A lysine sits in a short loop of YajC, an accessory subunit of the Sec translocon, here from Gemmatimonadota. With a positive charge at the end of a long hydrocarbon stem, it offers two kinds of chemistry in one side chain. The binder facing this target is an antibody Fv. All the structures and binding effects here are computed, not measured, and may be mistaken.

Target: MLFGGLFAIFYFLLIRPQKKQQKAHDQMVKSLTKGDEIVTVGGVVGNVIHLTEDRITIKTAGDTRIEIDRAKIGRRLSGGD

Starting design: VH: DVQLQESGPGLVKPSQSLSLTCTVTGYSITRYRLWNWIRQFPGNKLEWMGYIFNEEDTEYNPSLKSRISITRDTSKNQFFLQLNSVTTEDTATYYCAIIQYILHYWGQGTLVTVSA VL: DIVLTQSPTIMSVSPGEKVTLTCSASSSVISPPMYWYQQKPGSSPKVWIYSTSNLASGVPARFSGSGSGTSYSLTISSMEAEDAASYFCLQISSDIRTFGGGTKLELK

A model of the two together, with the target as the first chain:
């Protein structure tokens, strides 16, 4: 009885939220389009200028083009500056 | 504040070309955004016509691809629509817009009537 | 090409009723993010819901959006007079944009 309660608490507090966040992130990465502004996992900011199945090319503030692995996309920015 | 404003002739004869200007204020068209033209027919149907990202990167609705051109003039902060060989079926309200994730800005729209 | 079908074309709803507007995609291998626009007569469309479920700025909390795959919806928990308008869905897949045919929502 006590172990079942602790497992339920652990699942709902720790595991379920983590899976939900991963699903949301996966959908965001799949929905990226040209012109979206993103931040990479490493903190590099740029605008998407080209996409393939595995890679996204971004353009940074200095007009530098960087090819990013889709797995290393952190988040999509609002774009309202 | 960002504003988009369409301008151009409201009446065009069949077989001629329709030319519209979108004047953008409060936002540079050199920003990395998709700059769209959209039209709304009588009966309220909306049709995406195309976008310009930059001079080398435009995309058009396949149904219009043979007769549409979208260009820009960054010095005037304007982008343009040209639709060739128009018919009465091209009568619509034309909008310029940004449609970009959370950023959605539309002009007021301009009615273009194609009539003899 | 993805076709977005919104049915019915016109919907009449009494004040206080729950409203569900639907948008069906003809085909999708990937669940595209869906956008919803509200348009009142004489005005340009205004984004109402972006990326399937996020309310645009200033949209009342009674609105919500959901869906995946080929089936998407916009819900109003309790109809208000100011909600009477035309609603359009929009998908952005690859480089092509497609609008649904729209549903005109009227107050009964």

Numbering runs sequentially along each chain rather than by an antibody scheme. Binder residues are marked heavy or light, and all others belong to the target. The starting design, which has no reliable pose on YajC, is the first running best.

Trial 1: what does heavy Tyr101Asn do in CDR-H3?

Result: the ranking hardly moves, and the tyrosine stays. A small amide replaces an aromatic ring, but neither version docks clearly enough to compare contacts.

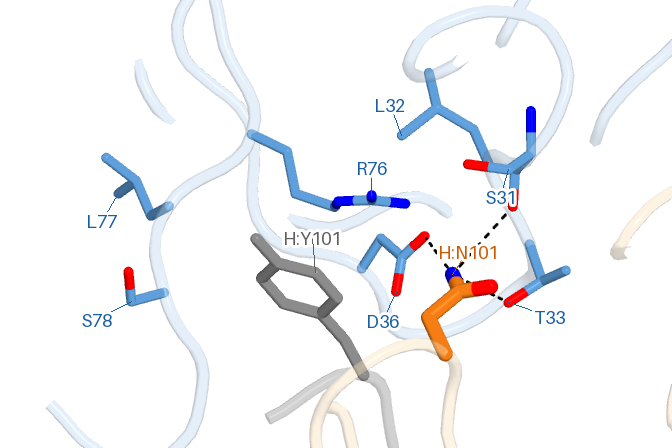
Heavy Tyr101Asn near Asp36 and Arg76, with the old side chain gray, the new one orange and target residues blue. Here and below, any dashes link polar atoms that lie close in one sampled model; a bond that most other predictions lack is treated as absent in the text.

Trial 2: how do heavy Tyr27Trp, Phe53Asp and Tyr101Phe fare together?

Result: the variant ranks lower and is dropped. It enlarges a ring in CDR-H1, swaps one for an acid in CDR-H2 and removes a hydroxyl in CDR-H3. With the pose still uncertain, no contact explains the loss.

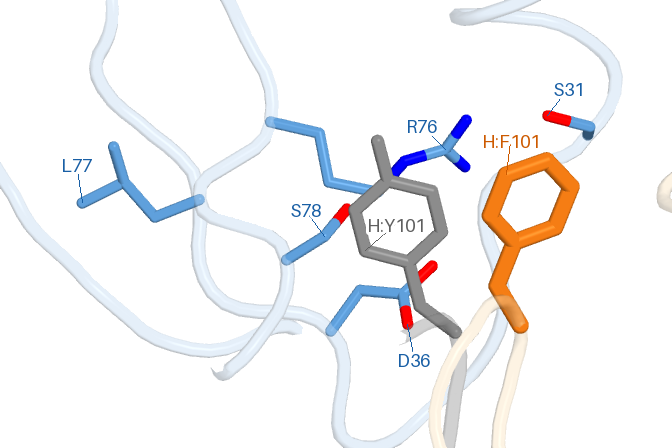
Heavy Tyr101Phe with Ser31, Asp36 and Arg76.

Trial 3: what about heavy Leu34Phe, Tyr51Thr and Leu103Arg with light Ser94Ile?

Result: the predicted effect is negative. Size or polarity shifts in four loops at once, yet no clear pose emerges to show which matters. The starting design remains.

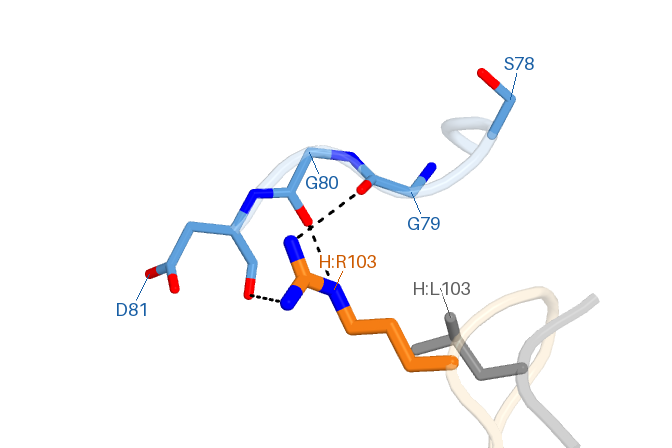
Heavy Leu103Arg with the target's Ser78 to Asp81.

Trial 4: what comes of heavy Tyr32Phe, Arg33Lys, Asp57Ile and Leu103Glu?

Result: this set is computed to be unfavorable and is discarded. Two conservative CDR-H1 changes accompany the move of an acid from CDR-H2 to CDR-H3, and the docking stays unresolved.

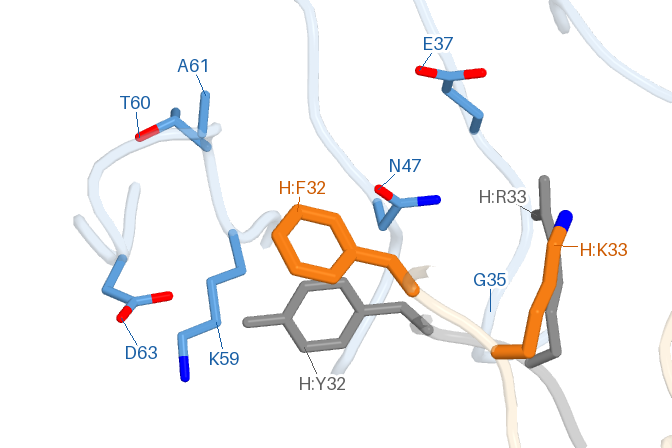
Heavy Tyr32Phe and Arg33Lys with Gly35, Glu37, Asn47 and Lys59.

Trial 5: how does heavy Gln100Arg compare?

Result: it is predicted to bind worse, so glutamine stays. This CDR-H3 position may dislike extra length or positive charge, though there is no dependable pose to check.

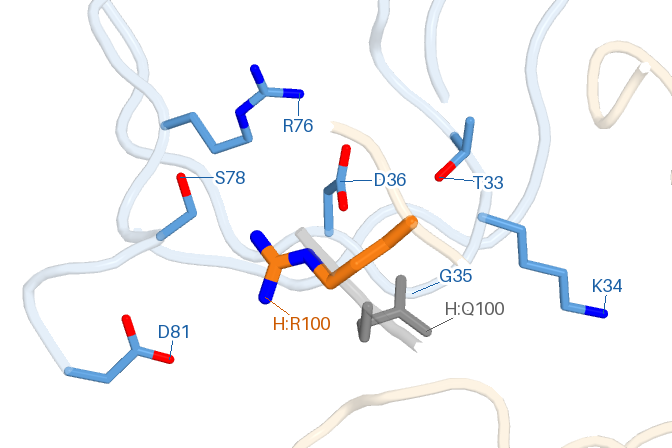
Heavy Gln100Arg with Lys34, Asp36 and Arg76.

Trial 6: what happens with heavy Tyr51Phe?

Result: the design is predicted to bind better and becomes the running best. Removing one hydroxyl in CDR-H2 brings a credible pose, with heavy Leu34 and Phe53 against Lys34, the loop lysine. Heavy Phe51 itself makes no consistent target contact, so its benefit may be indirect.

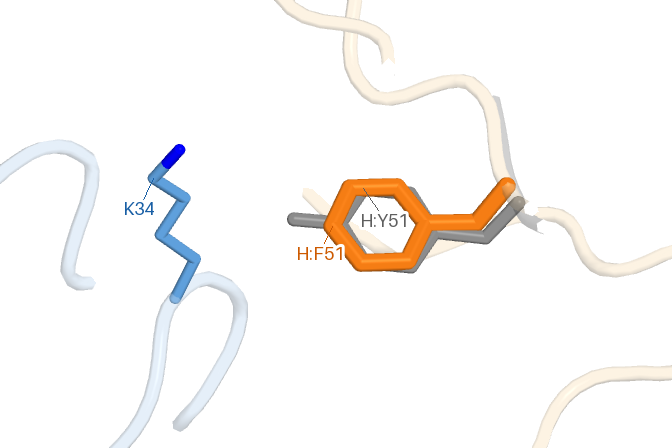
Heavy Tyr51Phe with the target's Lys34.

Trial 7: where do heavy Leu34Phe, Phe53Gln and Leu103Ile lead?

Result: the variant ranks far lower and is set aside. Beforehand, heavy Leu34 rests on Lys34, heavy Phe53 spans Lys34 and Ile49, and heavy Leu103 grazes Gly79. Afterward the pose is uncertain again. A polar glutamine plausibly suits that hydrocarbon patch poorly, but the other changes could also be responsible.

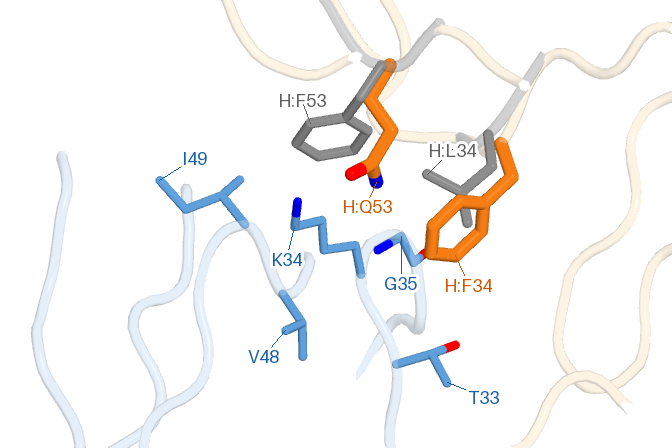
Heavy Phe53Gln and Leu34Phe with Lys34 and Ile49, the two designs superimposed.

Trial 8: what is the effect of heavy Tyr32Ser, Leu34Ser and Phe53Leu with light Pro33Leu?

Result: this design is predicted to bind far better, and all four changes carry forward. The pose shifts. Heavy Tyr32 had lain against Asn47 and Lys59 and hydrogen-bonded to Asp63. The serine instead hydrogen-bonds to Asn47 and the Gly35 backbone, and touches Glu37. Heavy Ser34 only brushes Lys34 and Gly35, heavy Leu53 keeps Lys34 and Ile49, and light Leu33 adds Thr33 to the proline's contact with Ser31.

Elsewhere, heavy Phe51 now meets Lys34 and heavy Asn54 hydrogen-bonds to Lys59. Lost contacts include heavy Asp57's salt bridge to Lys34 and heavy Arg33's bond to Gly35. Smaller heavy-chain side chains may let the loops seat differently, but no one change can claim the gain.

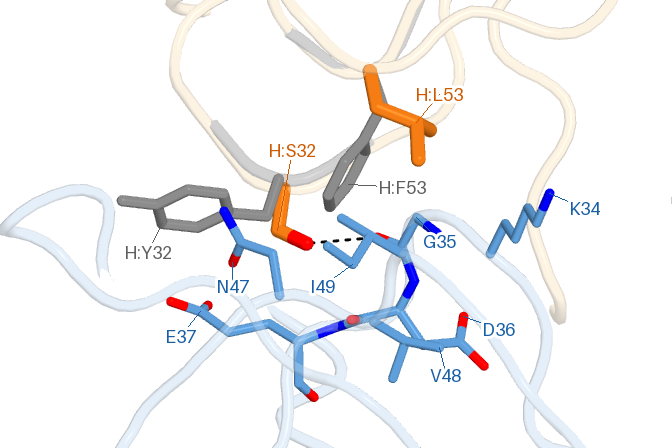
Heavy Tyr32Ser and Phe53Leu with Lys34, Gly35, Asn47 and Ile49, the two designs superimposed.

Trial 9: how do heavy Arg33Leu and Phe51Ile work with light Asp95Trp?

Result: the predicted effect is strongly negative, and none is kept. In the running best, heavy Arg33 hydrogen-bonds to the Ser78 backbone, heavy Phe51 leans on Lys34, and light Asp95 forms a salt bridge with that lysine. The variant has no convincing pose, perhaps because two partners of Lys34 change at once.

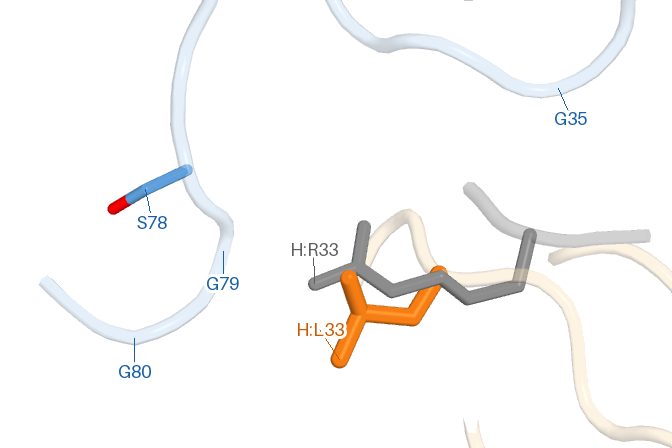
Heavy Arg33Leu with Gly35, Ser78 and Gly79.

Trial 10: what do heavy Ser32Ile and Arg33Ala bring?

Result: the pair ranks lower and is dropped. Heavy Ile32 touches Asn47 and Lys59 and makes a backbone hydrogen bond with Asn47, but lacks the serine's bond to Gly35. Heavy Ala33 gives up Ser78 and just reaches Gly35, while heavy Asn54 loses Lys59. Light Ile92 gains contact with Thr33, which apparently cannot offset the missing hydrogen bonds.

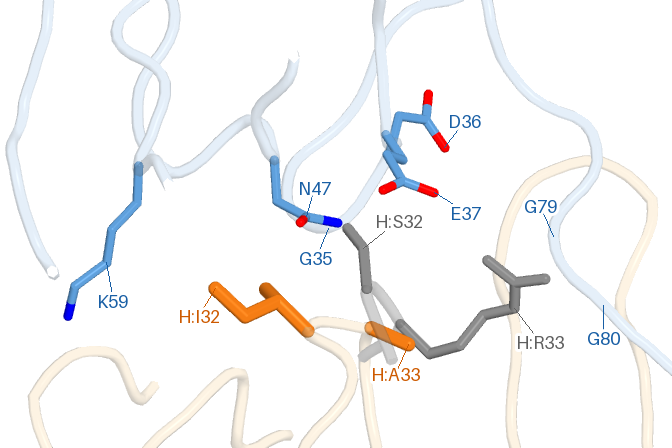
Heavy Ser32Ile and Arg33Ala with Gly35, Asn47 and Lys59.

Trial 11: what follows from heavy Tyr27Arg, Arg33Ser, Asp57Leu and Leu103Thr?

Result: the variant is predicted to bind much worse and goes no further. Heavy Tyr27 and Leu103 only skim the target's tail, and heavy Arg33 bonds to Ser78. Heavy Asp57 lies on Ile49 and pairs with Arg65, a salt bridge leucine cannot make. That is one plausible reason the pose dissolves.

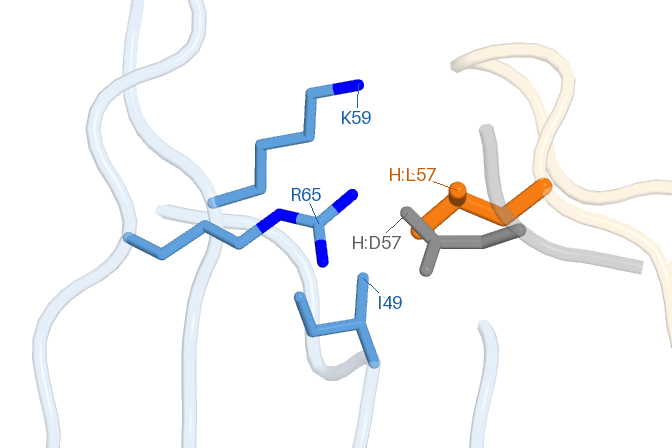
Heavy Asp57Leu with Ile49, Lys59 and Arg65.

Trial 12: how do heavy Leu53Ile and Tyr101Asp combine with light Asp95Tyr?

Result: they are computed to be highly unfavorable, and the running best stands. The changes reshape the side chain on Lys34 and Ile49, remove the ring resting on Arg76, and take an acid away from Lys34. No reliable pose survives, even though heavy Asp101 could in principle pair with Arg76.

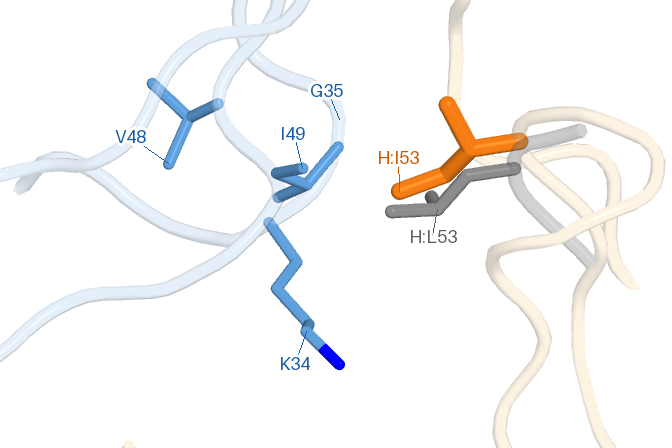
Heavy Leu53Ile with Lys34, Val48 and Ile49.

Trial 13: what happens with heavy Arg33Gly and Leu103Phe plus light Pro32Met?

Result: the design ranks higher and takes over as the running best. Heavy Gly33 trades the arginine's bond to Ser78 for a backbone-to-backbone hydrogen bond with Gly35. Having no side chain may let the main chains approach, though these changes are not tested separately.

Light Met32 covers Gln27 and Ser31 as proline did, and heavy Phe103 has no lasting contact where leucine grazed Gly80. Heavy Gln100 gains a hydrogen bond to Thr33, while heavy Ser32 loses its bonds to Gly35 and Asn47.

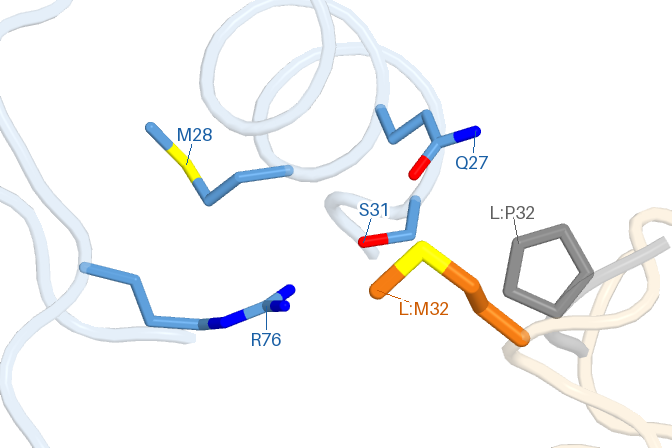
Light Pro32Met with Gln27, Met28 and Ser31.

Trial 14: what does heavy Glu59Asp do in CDR-H2?

Result: the predicted effect is about neutral, and glutamate stays. Both acids form a salt bridge with Lys34, although light Asp95 no longer packs against that lysine in the variant. Charge seems to matter more here than reach.

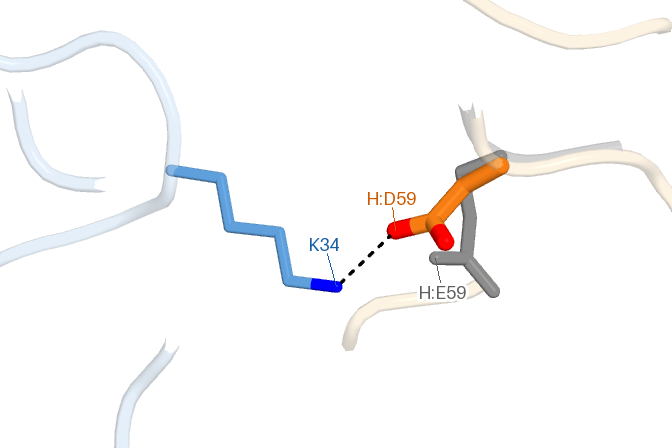
Heavy Glu59Asp with the target's Lys34.

Trial 15: what about heavy Gly33Leu and Tyr101Phe with light Leu33Phe and Ile92Val?

Result: the ranking falls steeply, and the set is discarded. Before the changes, heavy Gly33 bonds to Gly35, heavy Tyr101 lies on Arg76, light Leu33 covers Ser31 and Thr33, and light Ile92 brushes Thr33. The variant cannot be placed with confidence. Added bulk at either position 33 may crowd the interface.

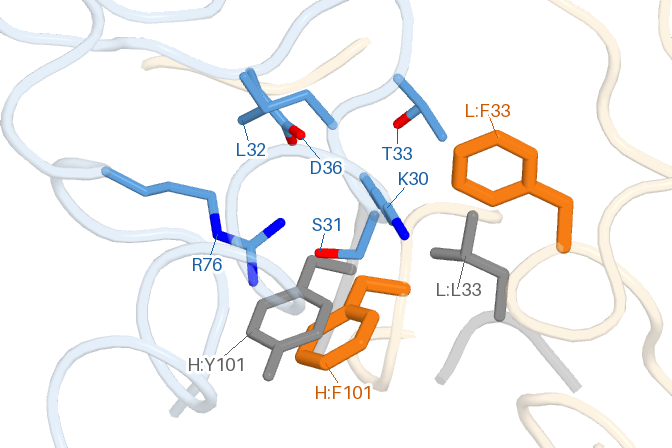
Light Leu33Phe and heavy Tyr101Phe with Ser31, Thr33 and Arg76.

Trial 16: how do heavy Arg31Leu and Leu53Asp fare with light Met32Tyr?

Result: this variant is predicted to bind far worse and is not kept. Heavy Arg31 had only grazed Asn47, while light Met32 lay on Gln27 and Ser31. Heavy Asp53 puts a charge where leucine covered Lys34 and Ile49. The pose is lost, which fits a preference for hydrocarbon there without proving it.

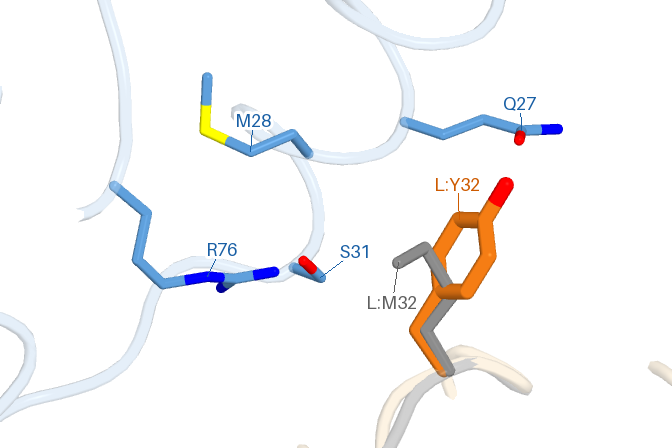
Light Met32Tyr with Gln27 and Ser31, the two designs superimposed.

Trial 17: what comes of heavy Thr30Ser and Ile102Arg?

Result: the pair is computed to be favorable and joins the running best. Heavy position 30 just touches Asn47 either way, and heavy position 102 holds no steady contact before or after. Nearby, heavy Arg31 gains a salt bridge to Glu37 and a backbone hydrogen bond with Asn47, while heavy Gln100 loses its bond to Thr33 and light Ile30 leaves Ser31. The benefit looks indirect, perhaps a small adjustment of CDR-H1.

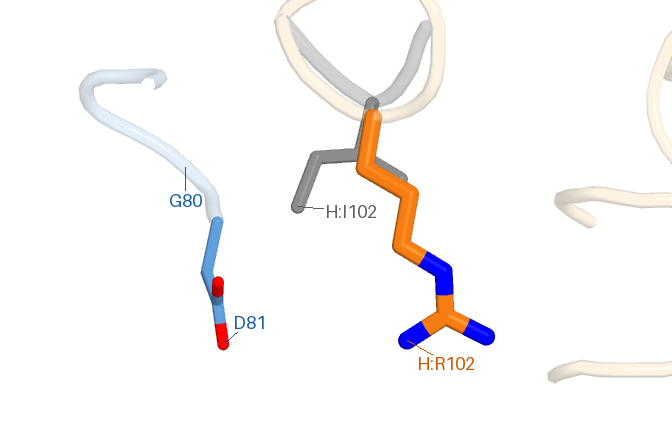
Heavy Ile102Arg with Gly80 and Asp81.

Trial 18: what is the effect of heavy Tyr101Arg with light Ile92Leu?

Result: the variant ranks lower and is dropped. Heavy Arg101 still lies against Arg76 but brings a like charge close to it, so repulsion is a reasonable suspect. Light Leu92 skims Thr33 as isoleucine did. Heavy Gln100 regains Thr33, but heavy Arg31 loses its links to Glu37 and Asn47.

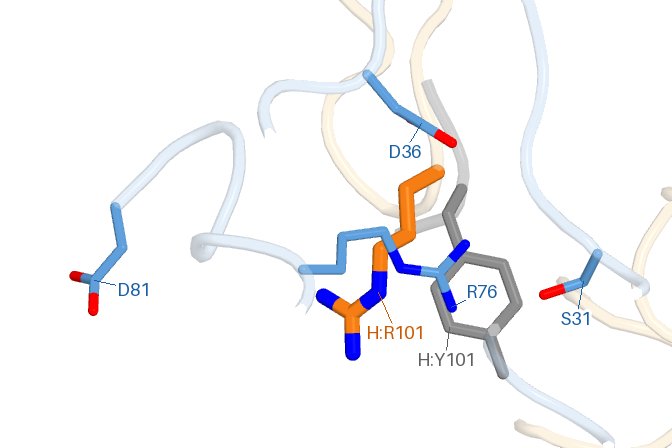
Heavy Tyr101Arg with Asp36, Arg76 and Asp81.

The best design overall comes from trial 17 and carries the changes of trials 6, 8, 13 and 17. It ranks far higher than the start, and its interface is predicted with confidence.

Final design: VH: DVQLQESGPGLVKPSQSLSLTCTVTGYSISRSGSWNWIRQFPGNKLEWMGFILNEEDTEYNPSLKSRISITRDTSKNQFFLQLNSVTTEDTATYYCAIIQYRFHYWGQGTLVTVSA VL: DIVLTQSPTIMSVSPGEKVTLTCSASSSVISMLMYWYQQKPGSSPKVWIYSTSNLASGVPARFSGSGSGTSYSLTISSMEAEDAASYFCLQISSDIRTFGGGTKLELK

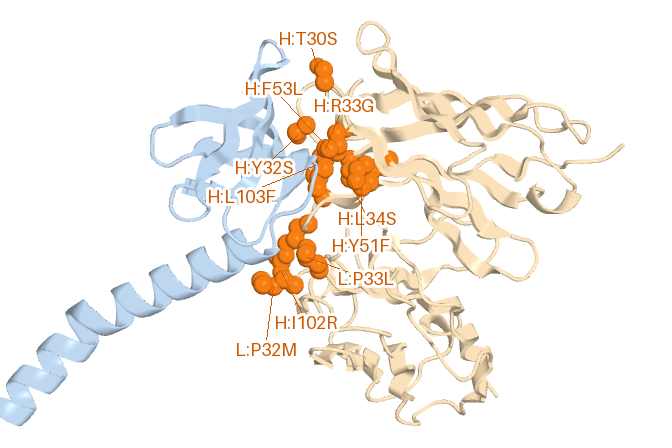
The final complex, with the target pale blue, the binder pale orange and side chains that differ from the start as orange spheres.

So what does YajC want? The predictions favor surrounding Lys34 with both of its chemistries: hydrophobic side chains at heavy Phe51 and Leu53, the latter also covering Ile49, and acids at heavy Glu59 and light Asp95. Aspartate serves about as well at heavy 59. Beside the lysine, heavy Gly33 bonds to the Gly35 backbone, and the neutral amide of heavy Gln100 bonds to Asp36 and the Lys34 backbone.

Around that center, the models favor complementary charge. Heavy Glu56 pairs with Lys59 and Arg65, heavy Asp57 with Arg65, and heavy Arg31 with Glu37, while heavy Asn54 hydrogen-bonds to Lys59. Uncharged side chains cover the edges: heavy Tyr101 on Arg76, heavy Phe103 on Gly79, and light Met32 and Leu33 along Gln27, Ser31 and Thr33.

The predictions argue against arginine at heavy 100 or 101, polar residues at heavy 53, bulk at heavy 32 and 33, and removing the acids at heavy 57 and light 95. Of these warnings, only heavy Gln100Arg is tested alone, so the rest are inferences from changes made in groups.